User: The target is a COQ10-type START domain protein, annotated as binding coenzyme Q, from the Bacteroidota/Chlorobiota group.

Target sequence: MFKLRKSVDIKCNREELFRFHLNTNNITVISPPFPVVSDIKMSSNPLAKGSTVDLTVSFILFKMKWFLEVSEVLENSLVRDTQLRGPFKYWVHDHIFEEIPGGTRMTDEVRFIPPFGILGMLALPFVYLQLHLMFSDRHRRTKKYFER

Starting minibinder, 68 residues: NKMKRAILSFLKTALQVVEELIEQNEEHYEEAKKRGDKKGVKIFEFVLKVHRKMKKALEELIEEVEKA

Here is the predicted structure of the unmutated complex.
């Protein structure tokens, strides 16, 4: 089990940031330029516990389909996405929102198991770097949106 | 120099990533030892060996770019 955790402090209301993440129209606002996310289908708007998310992630040479469930929602505090089918052997992504002086701390925490056994583990630096860059870009875009 | 700063920023991020993975795999290695999981110990030992070489290479590359 591997873990990646990144946080950003945003000058915004916690409830507003939380609801922003449940509104399916906002996924493209904070999406990174690479890898390209396309073919996005969500079973509800706003997202709630039990909602599903289908999407395609495109790399330079290949595409992967990802099927996720919103497995937990704690009002203003947590949205959890769990992989039902996709590129990882295990994937759980927590969106955590905490009130701080002057704003909200947003944390993305991913817990995952790579595919392909030892080969997947050897390749982890590339996967982990890509996830790190993706969340950094997402945090920058989200901060810019709310602090404009 | 903007190019030098961009290259250093990327390399330092890659180094941070490798360091985080080494730390997590050191924990997995110790857990495997405590369980008596001989196969797991060998797997994590090999993965750590490779990632530590990657760490050293990144450190050396950062040092070279800083000198330029």
């Amino acid at each position: 089990m591997f873990k990646l955790r990144k946080s950003v402090d945003i000058k915004c209301n916690r409830e507003e940031l939380f609801r922003f993440h449940l509104n399916t129209n906002n996924i493209t606002v904070i999406s990174p330029p690479f890898p390209v996310v396309s073919d996005i289908k969500m079973s509800s708007n706003p997202l709630a516990k039990g909602s599903t998310v289908d999407l395609t992630v495109s790399f330079i040479l290949f595409k992967m389909k990802w099927f996720l469930e919103v497995s937990e929602v704690l009002e203003n505090s947590l949205v959890r996405d769990t992989q039902l089918r996709g590129p990882f052997k295990y994937w759980v992504h927590d969106h955590i929102f905490e009130e701080i002086p002057g704003g909200t701390r947003m944390t993305d925490e991913v817990r995952f198991i790579p595919p392909f056994g030892i080969l997947g583990m050897l390749a982890l630096p590339f996967v982990y770097l890509q996830l790190h860059l993706m969340f950094s870009d997402r945090h920058r875009r989200t901060k810019k949106y709310f602090e404009r | 120099n903007k190019m030098k700063r961009a290259i250093l920023s990327f390399l330092k991020t890659a180094l941070q990533v490798v360091e985080e993975l080494i730390e997590q795999n050191e924990e997995h290695y110790e857990e495997a030892k405590k369980r008596g999981d001989k196969k797991g110990v060998k797997i994590f030992e090999f993965v750590l060996k490779v990632h530590r070489k990657m760490k050293k290479a990144l450190e050396e590359l950062i040092e070279e770019v800083e000198k330029a």

Where does the binder sit?

Model: Two of its helices lie against a largely nonpolar helical stretch of the target, I118 to L133, and the target's nearby N-terminal residues. Every structure and every gain, loss or neutral effect described here is a computational estimate, not a measurement.

User: What does K to A at position 42, in the binder's second helix, do?

Model: Predicted binding is unchanged. Neither side chain keeps a steady hold on the target, which probably explains the indifference, although binder E20 slips off target Y128. The starting design remains the running best.

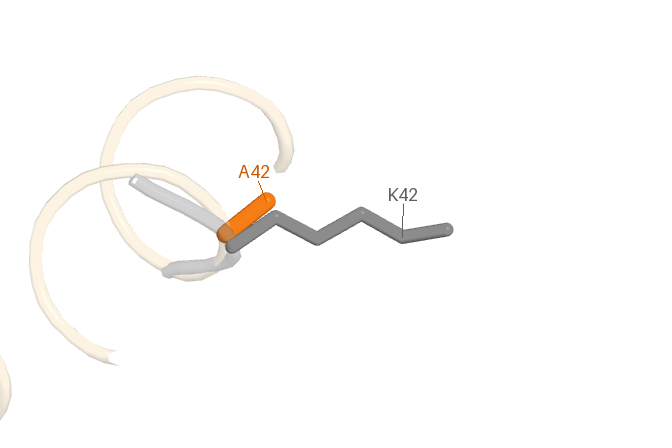
K to A at position 42, with no target residue close enough to draw; close-ups show old side chains gray, new ones orange and target residues blue. Only one of the repeated predictions is pictured each time, with dashes for its possible hydrogen bonds; some don't hold up in repeat predictions, and the text doesn't count them.

User: And V to E at position 50 with H to D at position 51?

Model: This mutant is predicted to bind more weakly. V50 touches target L122, while H51 rests on P125 and hydrogen-bonds to the backbone of M121 and L122. The mutant cannot be placed reliably. Two negative charges may suit this greasy patch poorly, but their effects cannot be separated.

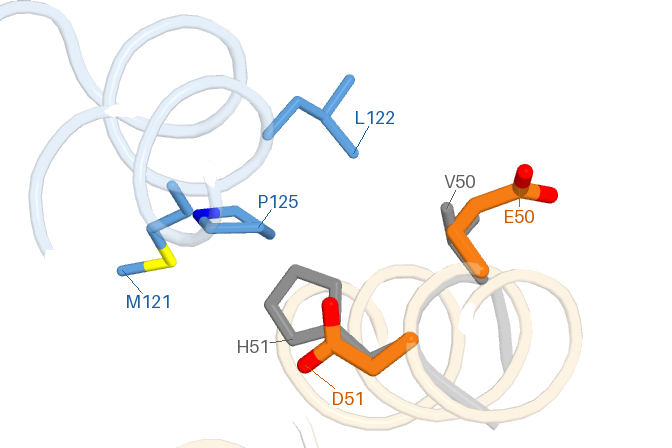
V to E at position 50 and H to D at position 51, with target M121, L122 and P125.

User: What about V to A at position 17, in the first helix?

Model: Predicted binding is improved. V17 touches target P125, Y128, L129 and H132; A17 keeps only Y128 and L129. However, binder F10 and T13 now reach target L133, and A14 reaches L129, so the smaller side chain may let the helix settle closer. This becomes the running best.

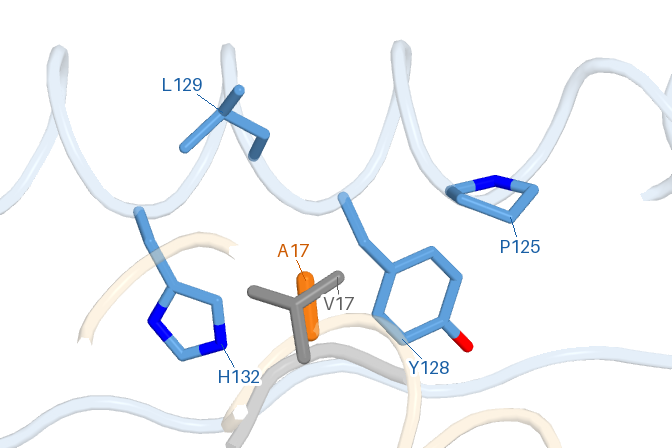
V to A at position 17, with target P125, Y128, L129 and H132.

User: How does E to F at position 20 fare?

Model: It is predicted to bind much more weakly. In the running best, E20 lies against target Y128 and hydrogen-bonds to H132. A phenyl ring cannot make that bond, a possible reason for the loss, though the mutant's own placement is uncertain.

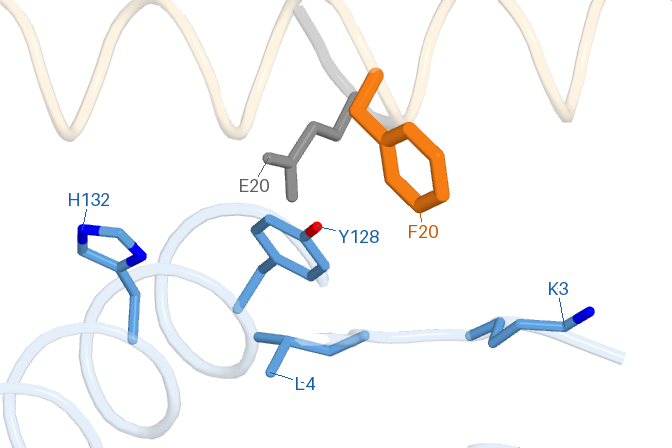
E to F at position 20, with target K3, L4, Y128 and H132.

User: And L to H at position 21?

Model: Predicted binding is sharply reduced. L21 nestles among target F2, L124, P125 and Y128. No dependable arrangement emerges for H21, whose polar ring presumably suits these nonpolar surroundings badly.

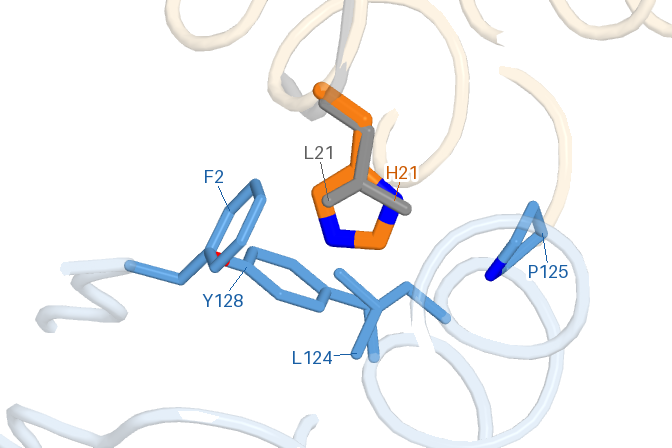
L to H at position 21, laid onto the earlier design's pose, with target F2, L124, P125 and Y128.

User: What about L to Y at position 21?

Model: This mutant is predicted to bind far more weakly. Its contacts cannot be trusted, but tyrosine's broad ring and hydroxyl may fit poorly where leucine meets the target.

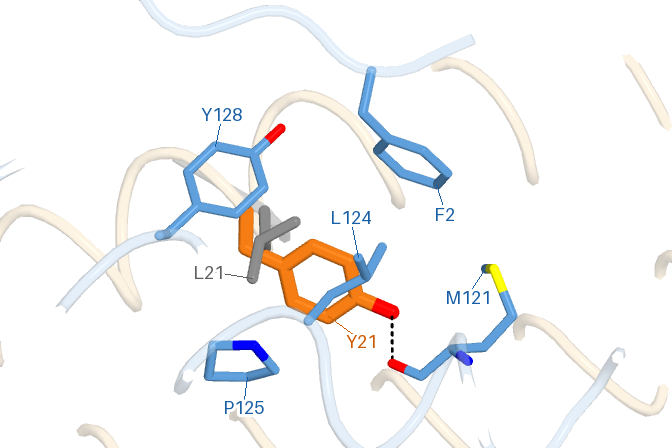
L to Y at position 21, with target F2, M121, L124, P125 and Y128.

User: Suppose L to Y at position 21 comes with H to Q at position 51?

Model: Predicted binding is greatly reduced, with no reliable model of the complex. Both edits replace residues touching target P125. Since Y21 alone causes a large loss, this says little about Q51.

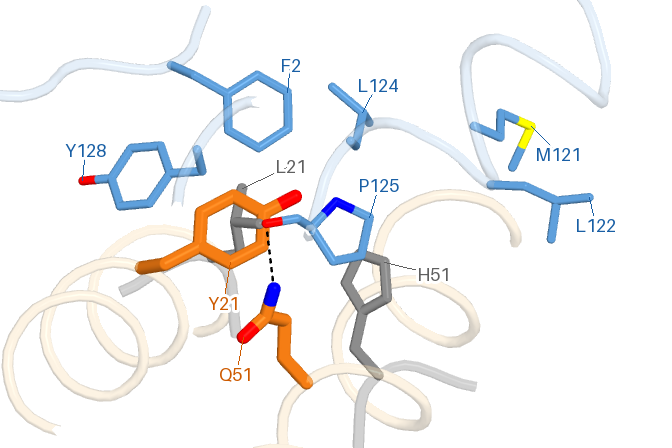
L to Y at position 21 and H to Q at position 51, with target F2, M121, L122, L124, P125 and Y128.

User: And L to I at position 21?

Model: Predicted binding is essentially unchanged. I21 keeps target L124, P125 and Y128 but lets go of F2, which binder Q24 now touches. An aliphatic side chain of leucine's size apparently serves as well. The running best keeps L21.

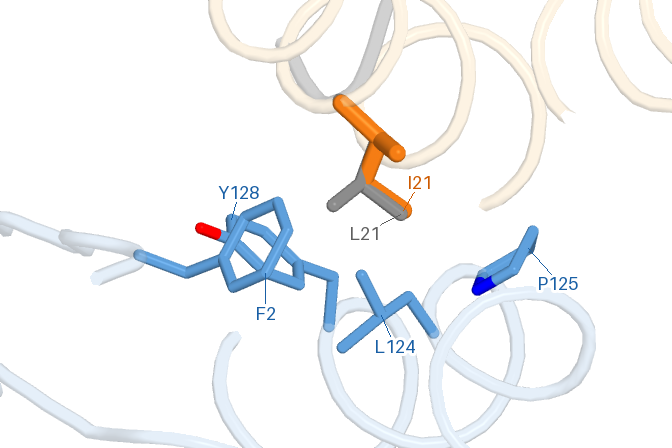
L to I at position 21, with target F2, L124, P125 and Y128.

User: What happens with F to Y at position 10 plus L to F at position 21?

Model: The pair is predicted to bind much more weakly, and its position on the target is unresolved. F10 ordinarily touches target L129 and L133. A hydroxyl beside those leucines could be costly, as could a ring in L21's place; neither edit is isolated.

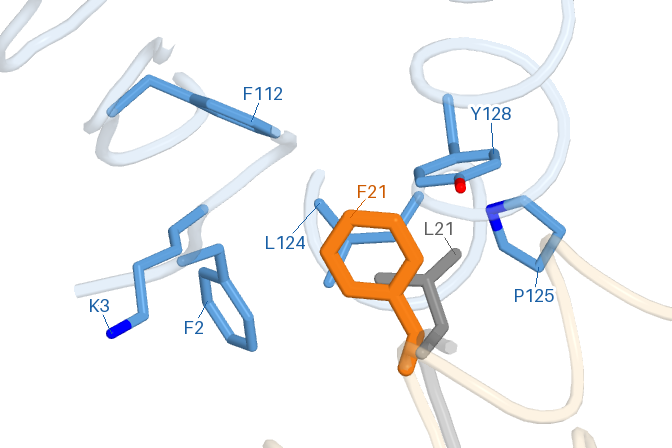
L to F at position 21, with target F2, K3, F112, L124, P125 and Y128.

User: How about T to L at position 13?

Model: Predicted binding stays about level. L13 keeps threonine's contacts with target L129 and L133 and adds H132. Meanwhile, binder F10 loses target L133 and binder V47 loses target L122, so the changes may cancel. T13 stays.

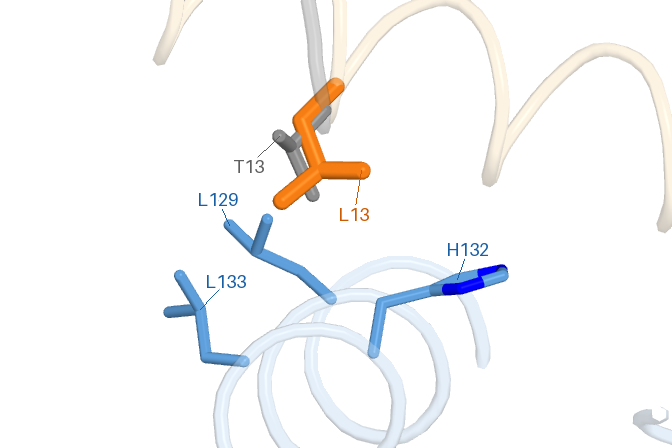
T to L at position 13, with target L129, H132 and L133.

User: And V to W at position 47, in the second helix?

Model: Predicted binding is heavily reduced. V47 sits against target M121 and L122. Tryptophan may be too bulky there, although the mutant yields no trustworthy structure to check.

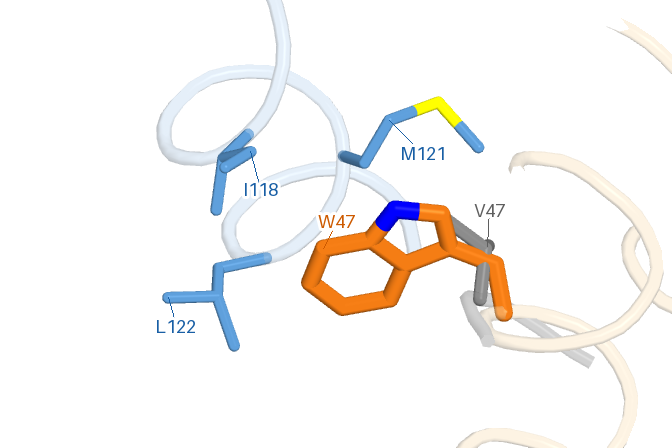
V to W at position 47, with target I118, M121 and L122.

User: What of L to Y at position 21 with V to S at position 47?

Model: This mutant is predicted to bind far more weakly, and its docking is uncertain. Serine offers target M121 and L122 less nonpolar surface than valine, but Y21 could account for the loss by itself.

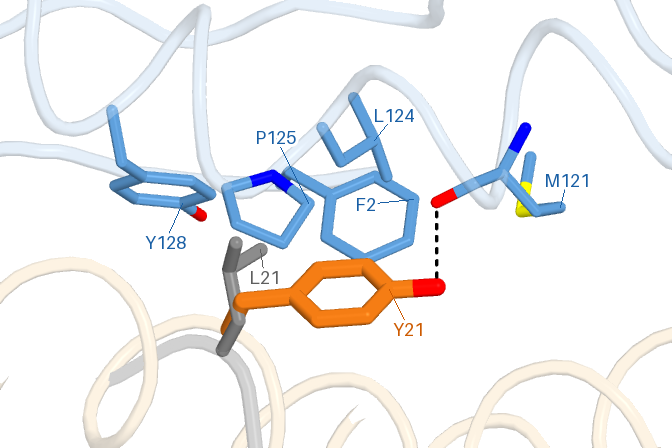
L to Y at position 21, with target F2, M121, L124, P125 and Y128.

User: What does T to E at position 13 do?

Model: Predicted binding is reduced. E13 forms a salt bridge with target K6, hydrogen-bonds to S136 and still touches L133. Yet both it and binder A17 lose target L129. The polar gains seemingly fail to repay the lost packing and the cost of stripping water from a charge.

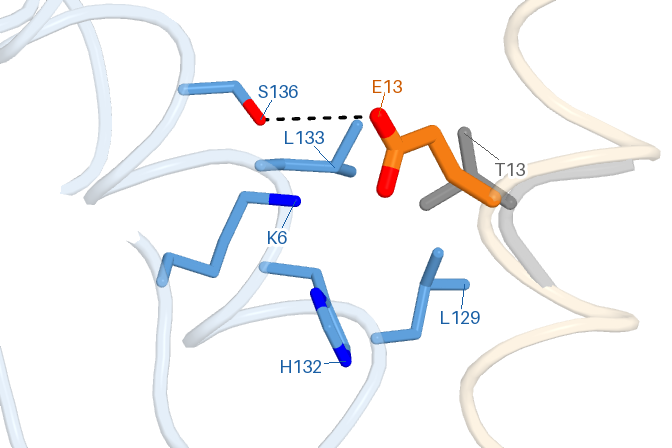
T to E at position 13, with target K6, L129, H132, L133 and S136.

User: And A to F at position 14 with H to Y at position 51?

Model: This mutant is predicted to bind more tightly and becomes the running best. A14 touches only target L129, whereas F14 also covers P125 and F126. Y51 keeps target P125 and the hydrogen bond to M121's backbone, dropping the one to L122. Binder A17, V18 and V47 lose target L129, P125 and L122, respectively. Broader aromatic packing may outweigh these losses, but the credit belongs to the pair.

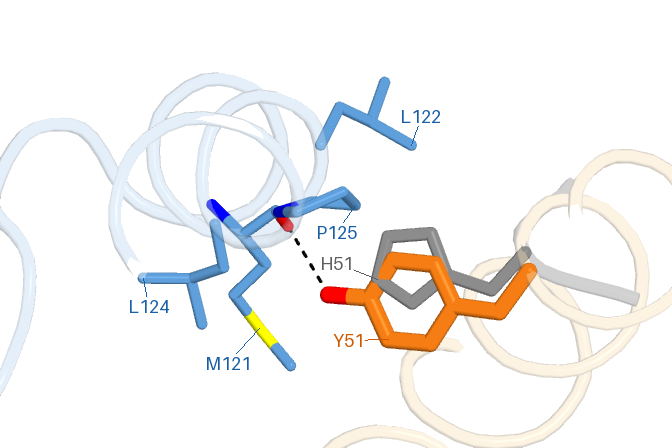
H to Y at position 51, with target M121, L122, L124 and P125.

User: How does H to N at position 28, in the first helix, fare?

Model: Predicted binding is sharply reduced. H28 hydrogen-bonds to the backbone of target M1 and leans on F2. Asparagine can hydrogen-bond too, but may lack the reach and ring surface to do both jobs. Its actual placement is unclear.

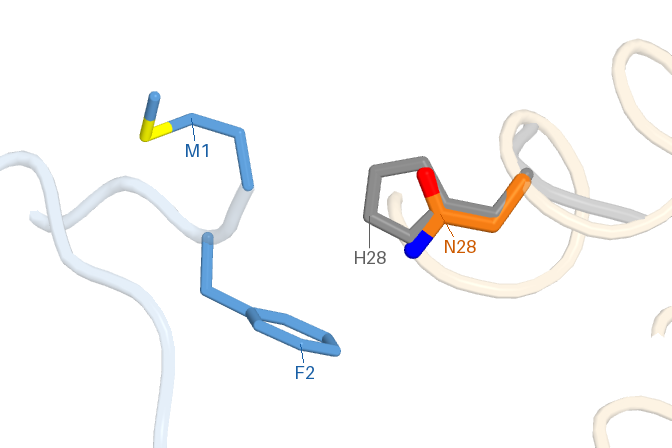
H to N at position 28, laid onto the earlier design's pose, with target M1 and F2.

User: What about F to V at position 14 with E to L at position 20?

Model: Together they are predicted to bind much more weakly, with no credible arrangement on the target. Valine would likely cover less of target P125, F126 and L129, while leucine cannot form E20's hydrogen bond to H132. Either or both could matter.

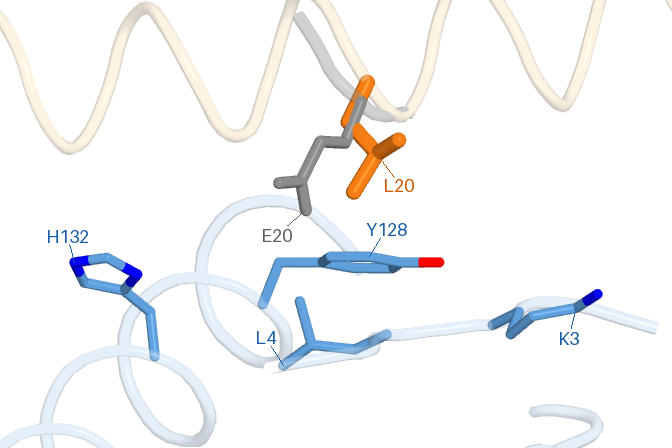
E to L at position 20, with target K3, L4, Y128 and H132.

User: And L to Q at position 21?

Model: Predicted binding is greatly reduced, and the mutant's contacts are undetermined. Glutamine is near leucine in size, which suggests that polarity, as well as shape, matters beside target L124, P125 and Y128.

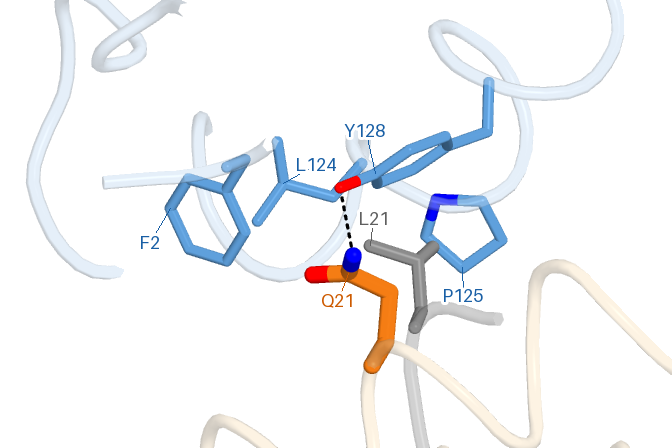
L to Q at position 21, with target F2, L124, P125 and Y128.

User: What does N to S at position 25, in the first helix, do?

Model: It is predicted to bind much more tightly. N25 presses against target F2, which S25 only grazes. Binder F44 now reaches F2, Y51 adds packing against target M121, and A17 regains target L129. Trimming this polar side chain may make room for a better overall fit. This is the new running best.

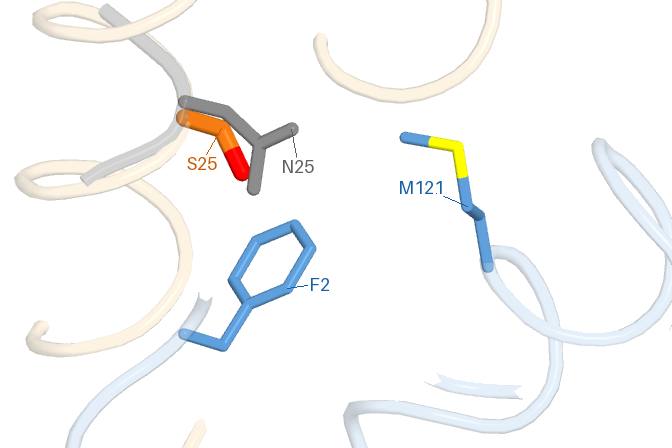
N to S at position 25, with target F2 and M121.

User: And F to Q at position 14 with F to S at position 44?

Model: Predicted binding is reduced by a wide margin. Q14 keeps target L129 and hydrogen-bonds to P125's backbone, but loses the ring's packing against P125 and F126. S44 gives up target F2 and M121, and binder A17 loses target L129. The lost nonpolar contact is the likely cause, though each edit's share is unknown.

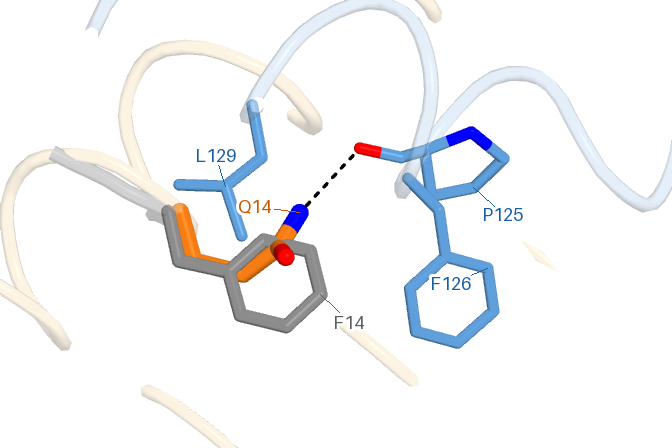
F to Q at position 14, with target P125, F126 and L129.

User: Which design comes out best overall?

Model: The one carrying V to A at position 17, A to F at position 14, H to Y at position 51 and N to S at position 25. It is predicted to bind far more tightly than the start, with a confidently modelled interface.

Its sequence: NKMKRAILSFLKTFLQAVEELIEQSEEHYEEAKKRGDKKGVKIFEFVLKVYRKMKKALEELIEEVEKA

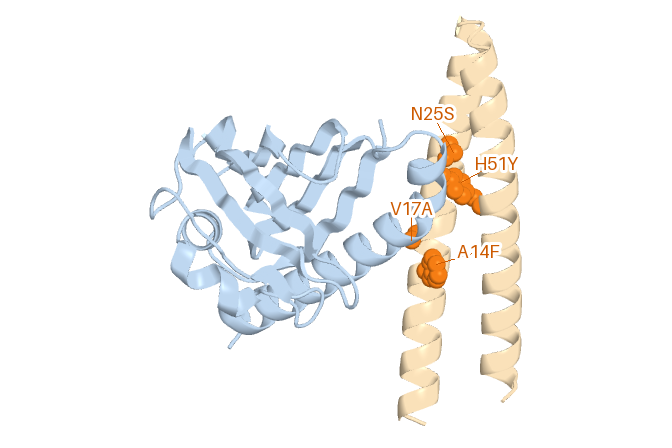
The whole final complex, with the target pale blue, the binder pale orange and side chains that differ from the start as orange spheres.

User: What does this target want from a binder?

Model: The predictions favor a close nonpolar fit around target F2, M121, P125 and L129. Binder position 21 suits L or I, and small residues at 17 and 25 appear to help their neighbors make contact. F14 and Y51 are favored as a pair. F10, F44, V47 and V50 add nonpolar packing, while position 13 accepts T or L. The polar residues to keep are E20, bonded to target H132, and H28, bonded to the backbone of target M1.

The predictions argue against rings or polar groups at binder position 21, F at 20, N at 28, W at 47, E at 13, and acidic residues at 50 and 51 together. On this surface, a new hydrogen bond or salt bridge seems a poor trade for nonpolar packing.